The starting design is a 125-residue nanobody that rests all three of its CDR loops against a helical face of the bacterial flagellar protein FlaF. The structures, like each rise or fall in binding, are computed predictions that no experiment has checked.

FlaF sequence: MKDDLPDLSVIEEQALVLSQAAIGLDQARAGKRDPHALTTALEANVEVWVAIRALVDDPATTLQPNICDNLRRLSVFVASTTFMHGLNIPDSTLNTLININLQISEGLLEGAKRRG

Starting nanobody: QLQLQESGPGLVKPSETLSLTCTVSGGSVGDPFDDWGWIRQPPGKGLEWIGHIYYLERTYYNPSLENRVTISVDTSKNQFSLKLSSVTAADTAVYYCARSRLDLRRLLVGPVDYRGQGTLVTVSS

Predicted structure:
């Protein structure tokens, strides 16, 4: 098995995870904000960002320090906004969470193309 | 439309603390995507970055100034501030407050896109 492009696979995996969480948030918002669907979507998004935080805090990370700092600020925002609002989260804040994920996902994929 | 305005004393005595406030209108200092910063220009010299603060918690300071600089935010007044302690004549400059915005696609903060008009602070006995 030829698995000699792990950086691209990892980057594509992170982009997919981010976009999938954004889709879940958007579906919960558009689906009449069912409390179970919304709770599931919000928890899934927080788990994505907890994993991102763990990656940037790993001493073995190859990410530049300023990128790590910016991902940390976003992880703090995602966690605090989600827990502050809970199920009362405004649609505008849901749209912000969705946009964060989609913009980063697109940026990761653009970066992968430049390296290929 | 976002506007930034510096305020504070124009004259500070040596060894005292320079204190400036930037009032933000048309936006929020608590915005998670914005960096709020201070720059200065000493007479006859180029611009010098002092530091910035983002999302109320993280500060980054110019290493040459970091032991004398504090930047803080007051969300209730929609302001951020600069304190520079133990000033000398070398701290005489035009001081500007500034906004930069996080580019989510690059995960990098872009250049200053809004700046105040500046306020001259003279350090003199």
């Amino acid at each position: 098995m030829k698995d000699d492009l792990p950086d691209l696979s990892v980057i594509e995996e992170q982009a997919l995870v981010l976009s999938q969480a954004a889709i879940g948030l958007d579906q919960a918002r558009a689906g009449k904000r069912d409390p179970h669907a919304l709770t599931t979507a919000l928890e899934a998004n927080v788990e994505v960002w907890v994993a991102i935080r763990a990656l940037v805090d790993d001493p073995a990370t190859t990410l530049q320090p300023n990128i790590c700092d910016n991902l940390r600020r976003l992880s703090v925002f995602v966690a605090s906004t989600t827990f502050m609002h809970g199920l009362n989260i405004p649609d505008s804040t849901l749209n912000t969470l969705i946009n964060i994920n989609l913009q980063i996902s697109e940026g990761l994929l653009e970066g992968a193309k430049r390296r290929g | 439309q976002l506007q930034l305005q510096e305020s504070g004393p124009g004259l500070v005595k040596p060894s005292e603390t320079l204190s400036l406030t930037c009032t933000v209108s048309g936006g929020s200092v608590g915005d998670p995507f914005d960096d709020w910063g201070w720059i200065r220009q000493p007479p006859g010299k180029g611009l010098e970055w002092i530091g910035h603060i983002y999302y109320l918690e993280r500060t980054y300071y110019n290493p040459s100034l970091e032991n004398r600089v504090t930047i803080s935010v007051d969300t209730s007044k929609n302001q951020f501030s600069l304190k520079l302690s133990s000033v000398t004549a070398a701290d005489t400059a035009v001081y500007y407050c500034a906004r930069s915005r996080l580019d989510l696609r690059r995960l990098l903060v872009g250049p200053v896109d809004y700046r105040g008009q500046g306020t001259l602070v003279t350090v003199s006995s």

Residues are numbered sequentially along each chain, not by an antibody scheme. In CDR1, P32 lies against target F77 and makes a backbone hydrogen bond to target R73, F33 sits on target L74, T96 and I100, and D35 forms a salt bridge with target R73. In CDR2, Y54 leans on that same arginine, while Y55 covers target V76 and F77 and hydrogen-bonds to target S80. Target D69 takes a salt bridge from binder R58 and a hydrogen bond from binder Y60.

In CDR3, L102 meets target N70, R73 and L74, and L104 meets target L74, I100 and Q103. Binder R105 lies along target Q103 and E106, pairing with the latter's charge. Binder L107 nestles against target I67, L71 and I104, with a backbone hydrogen bond to target N70.

Each design is made from, and compared with, the best one so far, called the incumbent. All substitutions are in the binder.

Q: What do P32K and R105S do together?

A: Predicted binding is far weaker, and the starting design remains the incumbent. The variant has no reliable pose, so its contacts are unknown. Serine cannot replace the salt bridge to target E106, and lysine would put a positive charge near target R73. Either could contribute.

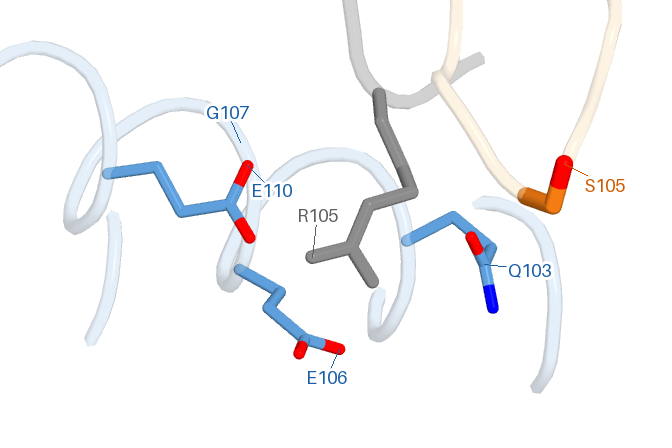
R105S overlaid on the earlier pose, with the old side chain gray, the new one orange, and target Q103, E106, G107 and E110 blue. The close-ups each come from a single predicted structure, whose polar contacts are dashed; some don't hold up in repeat predictions, and the text doesn't count them.

Q: How does a design with R105H, L107K and L108T fare?

A: It shows a large predicted loss and is set aside, with no dependable placement on FlaF. A likely problem is the charged lysine where leucine meets the nonpolar target residues I67, L71 and I104. Histidine may also give up the salt bridge to target E106, whereas L108 has only glancing contacts to lose. The effects cannot be separated.

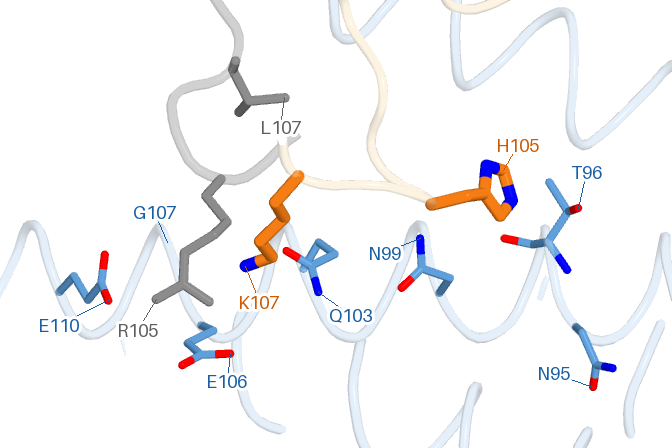
L107K and R105H overlaid on the earlier pose, with target residues including N99, Q103, E106 and E110.

Q: What follows from pairing P32D with L107T?

A: The modelled interaction gets much weaker, so the incumbent stays. No trustworthy pose emerges. Threonine is shorter and more polar than leucine and probably covers target I67, L71 and I104 poorly, but losing the proline ring beside target F77 may matter too.

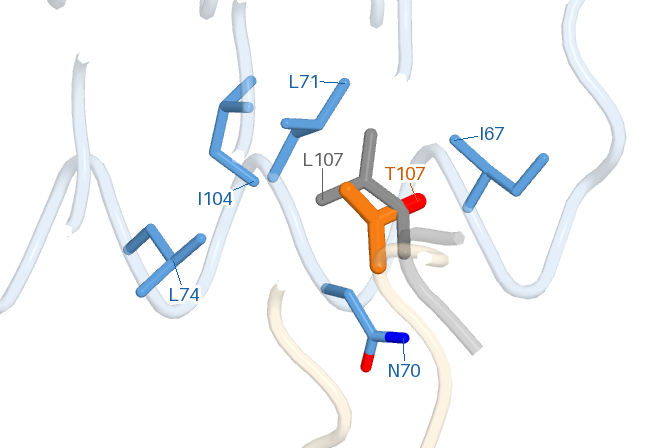
L107T among target I67, N70, L71, L74 and I104.

Q: What is the effect of D34Y in CDR1?

A: Predicted binding is improved, and this design becomes the incumbent. Aspartate and tyrosine alike only graze target R73, so direct contact does not explain the gain. New packing appears elsewhere: binder F33 against target F77, binder R58 against target D69, and binder Y60 against target N66. The substitution may alter how the loops settle.

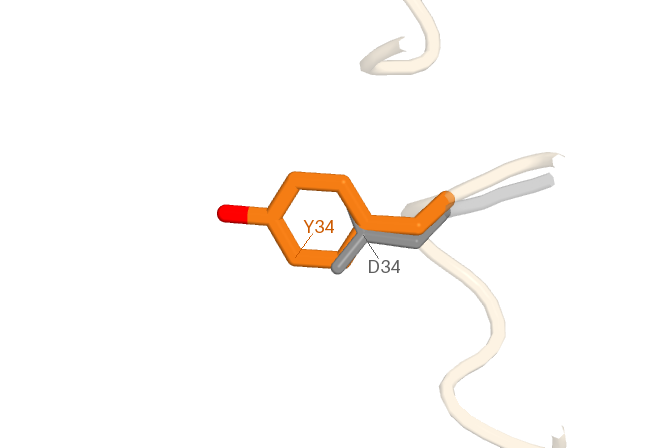
D34Y, with no target residue near enough to be drawn.

Q: With Y34 in place, what does P32E do?

A: It is predicted to diminish binding, and proline is kept. Glutamate preserves the backbone hydrogen bond to target R73 and the contact with target F77, although binder R58 loses its packing against target D69. Since the local contacts persist, proline's value may lie in restraining the shape of CDR1.

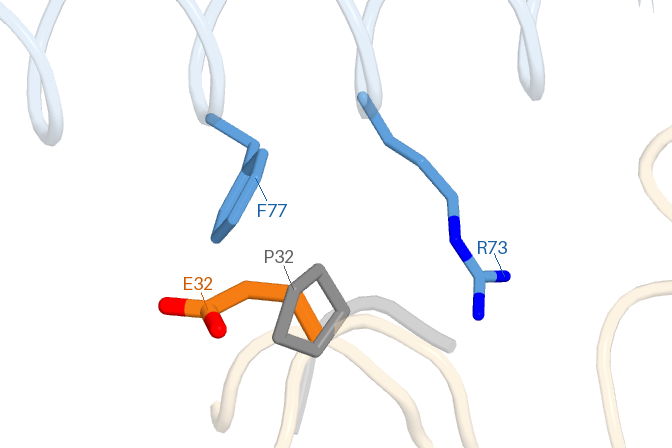
P32E beside target R73 and F77.

Q: How does the combination of Y34A, R58Y and R105K compare?

A: Predicted binding is reduced, and none of these is carried forward. A34 skims target R73 much as tyrosine does, and K105 stays against target Q103 and E106, forming a salt bridge with the glutamate. Y58, however, trades the salt bridge to target D69 for a faint touch on target V76, and binder Y60 lets go of target N66 and D69. Position 58 is the leading suspect, though this design does not isolate it.

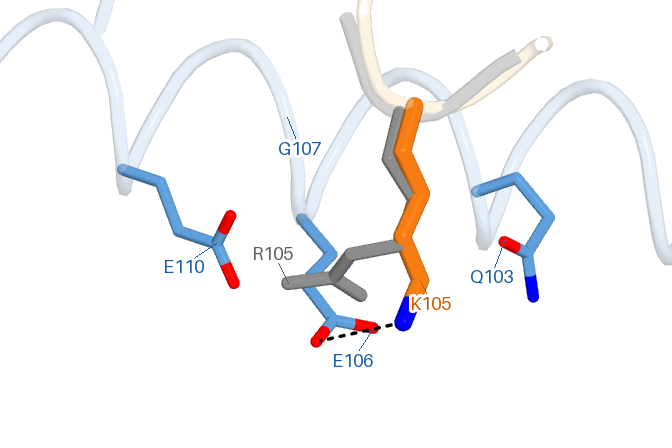
R105K with target Q103, E106, G107 and E110.

Q: What about R58Y alone?

A: Predicted binding is again weaker, leaving the incumbent in place. Tyrosine removes a positive charge near target R72, but it abandons target D69 and only brushes target V76. Binder Y60 again loses target N66 and D69, and binder F33 loses target F77. Added contacts from binder Y55 to target V76, F77 and S80 apparently do not compensate. The bulky ring may shift CDR2 away from the aspartate.

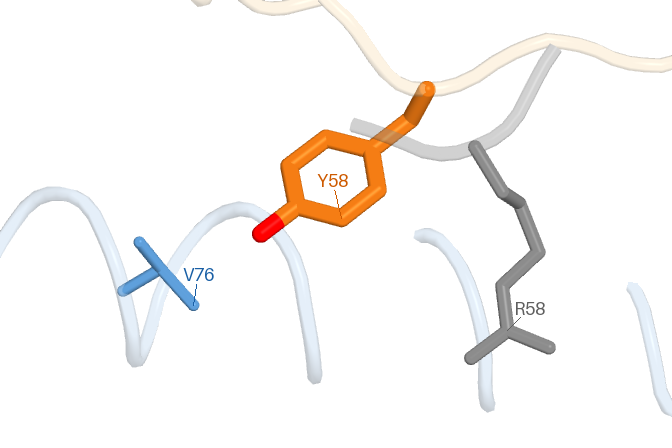
R58Y near target V76, with the old binder overlaid on the new pose.

Q: What happens with Y54N and L108Q?

A: The pair is predicted to boost binding, and both join Y34 in the incumbent. N54 touches target R73 more lightly than tyrosine does, while that arginine gains a backbone hydrogen bond from binder Y34, plus packing and a hydrogen bond to its own backbone from binder Y55. A smaller residue at 54 may let its neighbours close in. Q108, like leucine, only skirts target N66, I67 and N70, though an amide may suit this largely polar edge. Neither substitution can be credited alone.

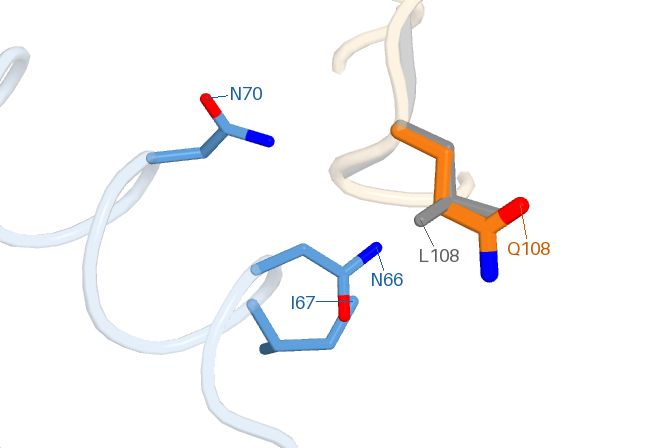
L108Q next to target N66, I67 and N70.

Q: How do Y55F, R58T and R106S act together?

A: The modelled interaction gets stronger, and all three pass into the new incumbent. F55 gives up tyrosine's hydrogen bonding to the backbone of target R73 and F77, and lies against target R73 and V76. R58 hardly reaches target D69 in the preceding incumbent, whereas the compact T58 rests on it. S106, like arginine, has little contact with target I67. Elsewhere, binder Q108 gains a hydrogen bond to target N66 and binder Y60 loses packing against target D69. A closer CDR2 fit is plausible, but each substitution's share is unknown.

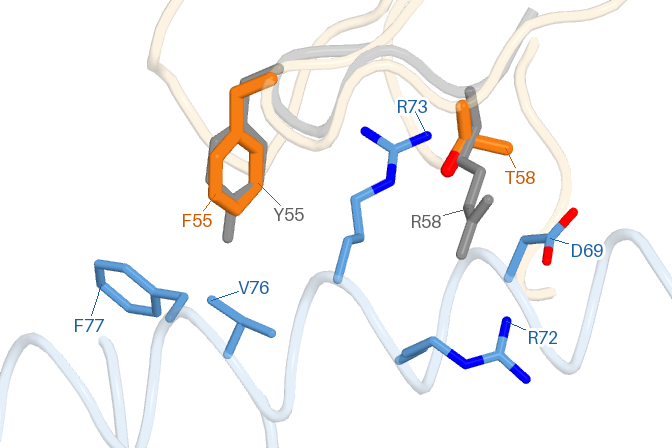
Y55F and R58T with target D69, R72, R73, V76 and F77.

Q: What is the result of D35E with L102E?

A: Predicted binding is sharply reduced, and the design is dropped. It has no credible pose, leaving only the old contacts to reason from. Glutamate at 102 would put a charge where leucine fits against target N70, R73 and L74, and burying a charge is costly. At 35, the longer side chain keeps its charge but could misalign the salt bridge to target R73.

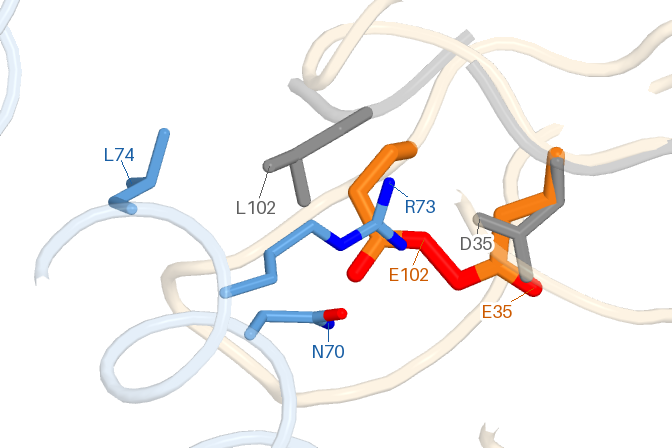
L102E and D35E overlaid on the earlier pose, with target N70, R73 and L74.

Q: Where does Q108N leave the design?

A: Predicted binding is essentially unchanged, so Q108 stays. Asparagine makes a hydrogen bond to target N66 just as glutamine does, suggesting that an amide of either length serves here.

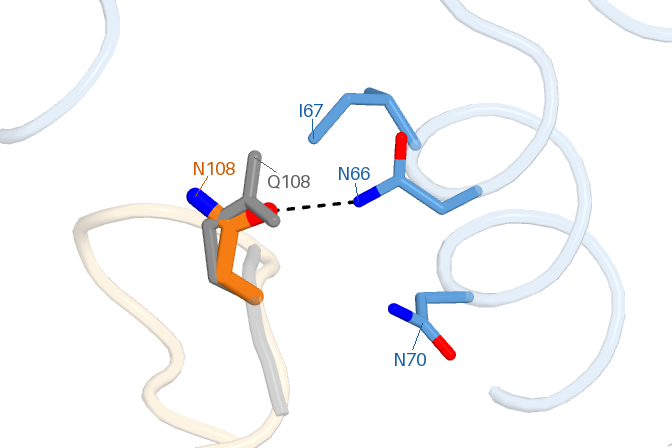
Q108N beside target N66, I67 and N70.

Q: What does Y60N do in CDR2?

A: There is no clear predicted gain or loss, and the incumbent keeps tyrosine. Y60 leans on target N66 and hydrogen-bonds to target D69, while N60 makes no lasting contact with FlaF. The tyrosine's contacts therefore seem to add little in this setting, perhaps because water satisfies those polar groups about as well.

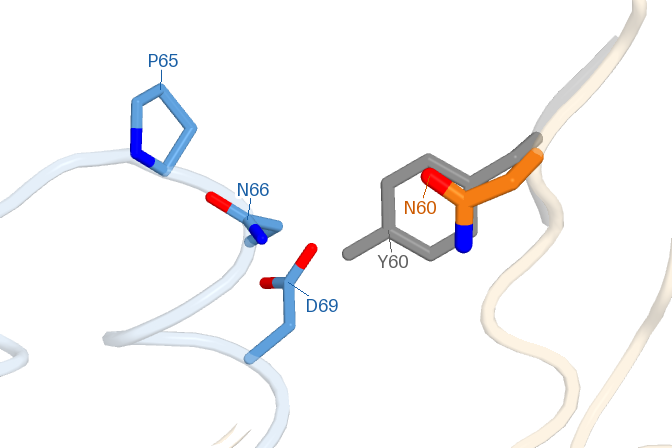
Y60N with target P65, N66 and D69.

Q: How does R105K fare on its own?

A: The modelled interaction holds about level, and R105 is retained. Lysine still lies along target Q103 and E106 and pairs with the latter, but lacks arginine's salt bridge to target E110. A long, positive side chain that reaches target E106 appears sufficient.

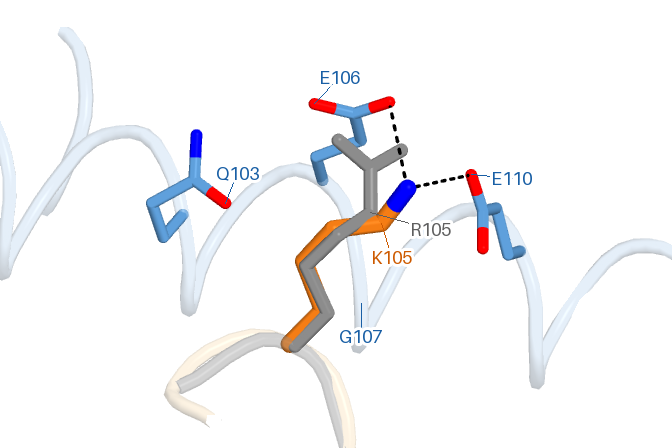
R105K facing target Q103, E106, G107 and E110.

Q: And if F33Y accompanies R105K?

A: This gives a predicted loss, and the incumbent stands. K105 behaves as it does alone, which points to F33Y as the likely cause. Y33 keeps target T96 and I100 but loses target L74, perhaps because accommodating the hydroxyl displaces the ring on this mostly nonpolar patch.

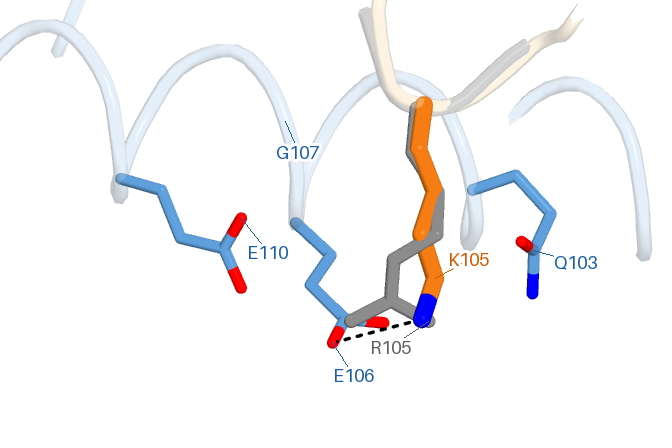
The R105K substitution with target Q103, E106, G107 and E110.

Q: What happens when Y34D restores the starting residue?

A: Predicted binding is about the same, and Y34 remains. Either residue makes the backbone hydrogen bond to target R73, which needs no particular side chain. Tyrosine's earlier advantage thus seems to depend on the surrounding sequence, which now differs in CDR2 and CDR3.

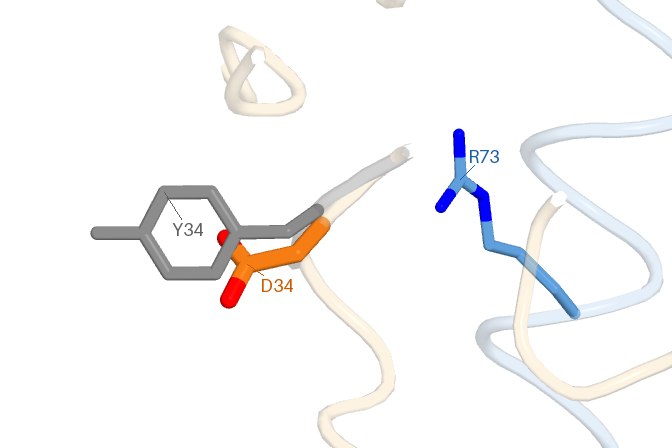
Y34D beside target R73.

Q: What comes of combining P32V, Y34W and L107Y?

A: The set is predicted to diminish binding greatly and is not adopted. The binder cannot be placed with confidence. Tyrosine may be too bulky for leucine's seat on target I67, L71 and I104, although replacing the proline or enlarging residue 34 could also disturb CDR1.

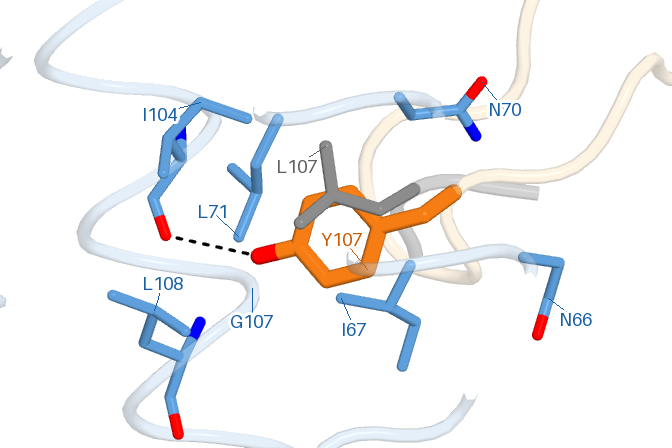
L107Y amid target residues including I67, N70, L71 and I104.

Q: How does a design with F33L and L56I compare?

A: Predicted binding is roughly unchanged, and the incumbent is kept. L33 only brushes target R73, L74 and I100, whereas phenylalanine sits firmly on target L74, T96 and I100. I56 preserves leucine's contacts with target R73 and V76, and binder F55 picks up target F77, which might offset the looser fit at 33.

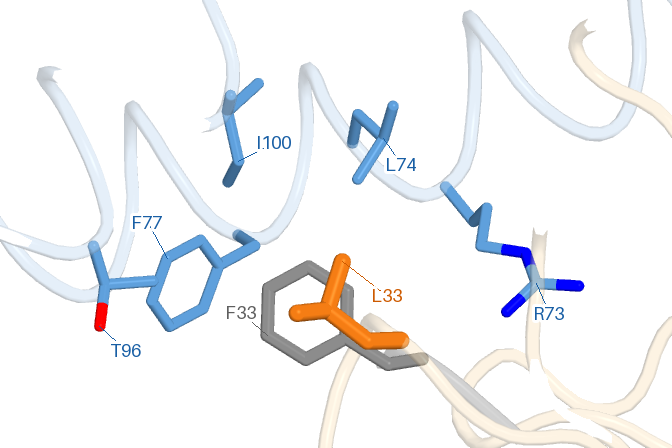
F33L with target R73, L74, F77, T96 and I100.

The best design overall carries D34Y, Y54N, Y55F, R58T, R106S and L108Q. Its predicted binding is far stronger than that of the start, and its interface is modelled with confidence.

Final nanobody: QLQLQESGPGLVKPSETLSLTCTVSGGSVGDPFYDWGWIRQPPGKGLEWIGHINFLETTYYNPSLENRVTISVDTSKNQFSLKLSSVTAADTAVYYCARSRLDLRSLQVGPVDYRGQGTLVTVSS

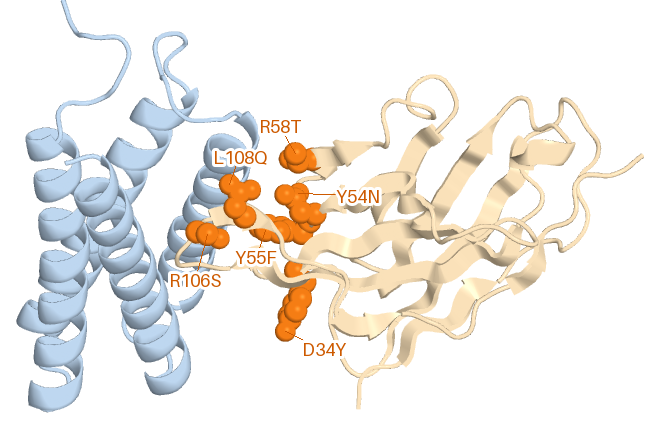
The whole final complex, with FlaF pale blue, the binder pale orange, and side chains that differ from the start as orange spheres.

On this face of FlaF, the predictions favor a nonpolar core: binder L102 and L104 around target L74, binder L107 on target I67, L71 and I104, and binder F33 on target L74, T96 and I100. Every design that replaces L102 or L107 suffers a large predicted loss, always alongside other substitutions, so charged, polar or bulkier residues there look risky. At 33, leucine is tolerated together with L56I, while tyrosine appears unfavorable.

Around that core, they favor enclosing target R73 with the charge of binder D35, backbone hydrogen bonds from CDR1, and packing from binder N54, F55 and L56. Proline is preferred at 32, where glutamate alone reduces predicted binding. Position 105 suits arginine or lysine opposite target E106. At 58, threonine beside target D69 belongs to the best combination and tyrosine is one to avoid, while at 108 either amide can reach target N66. Positions 34 and 60 look more permissive in the final design, accepting aspartate and asparagine respectively with little predicted change.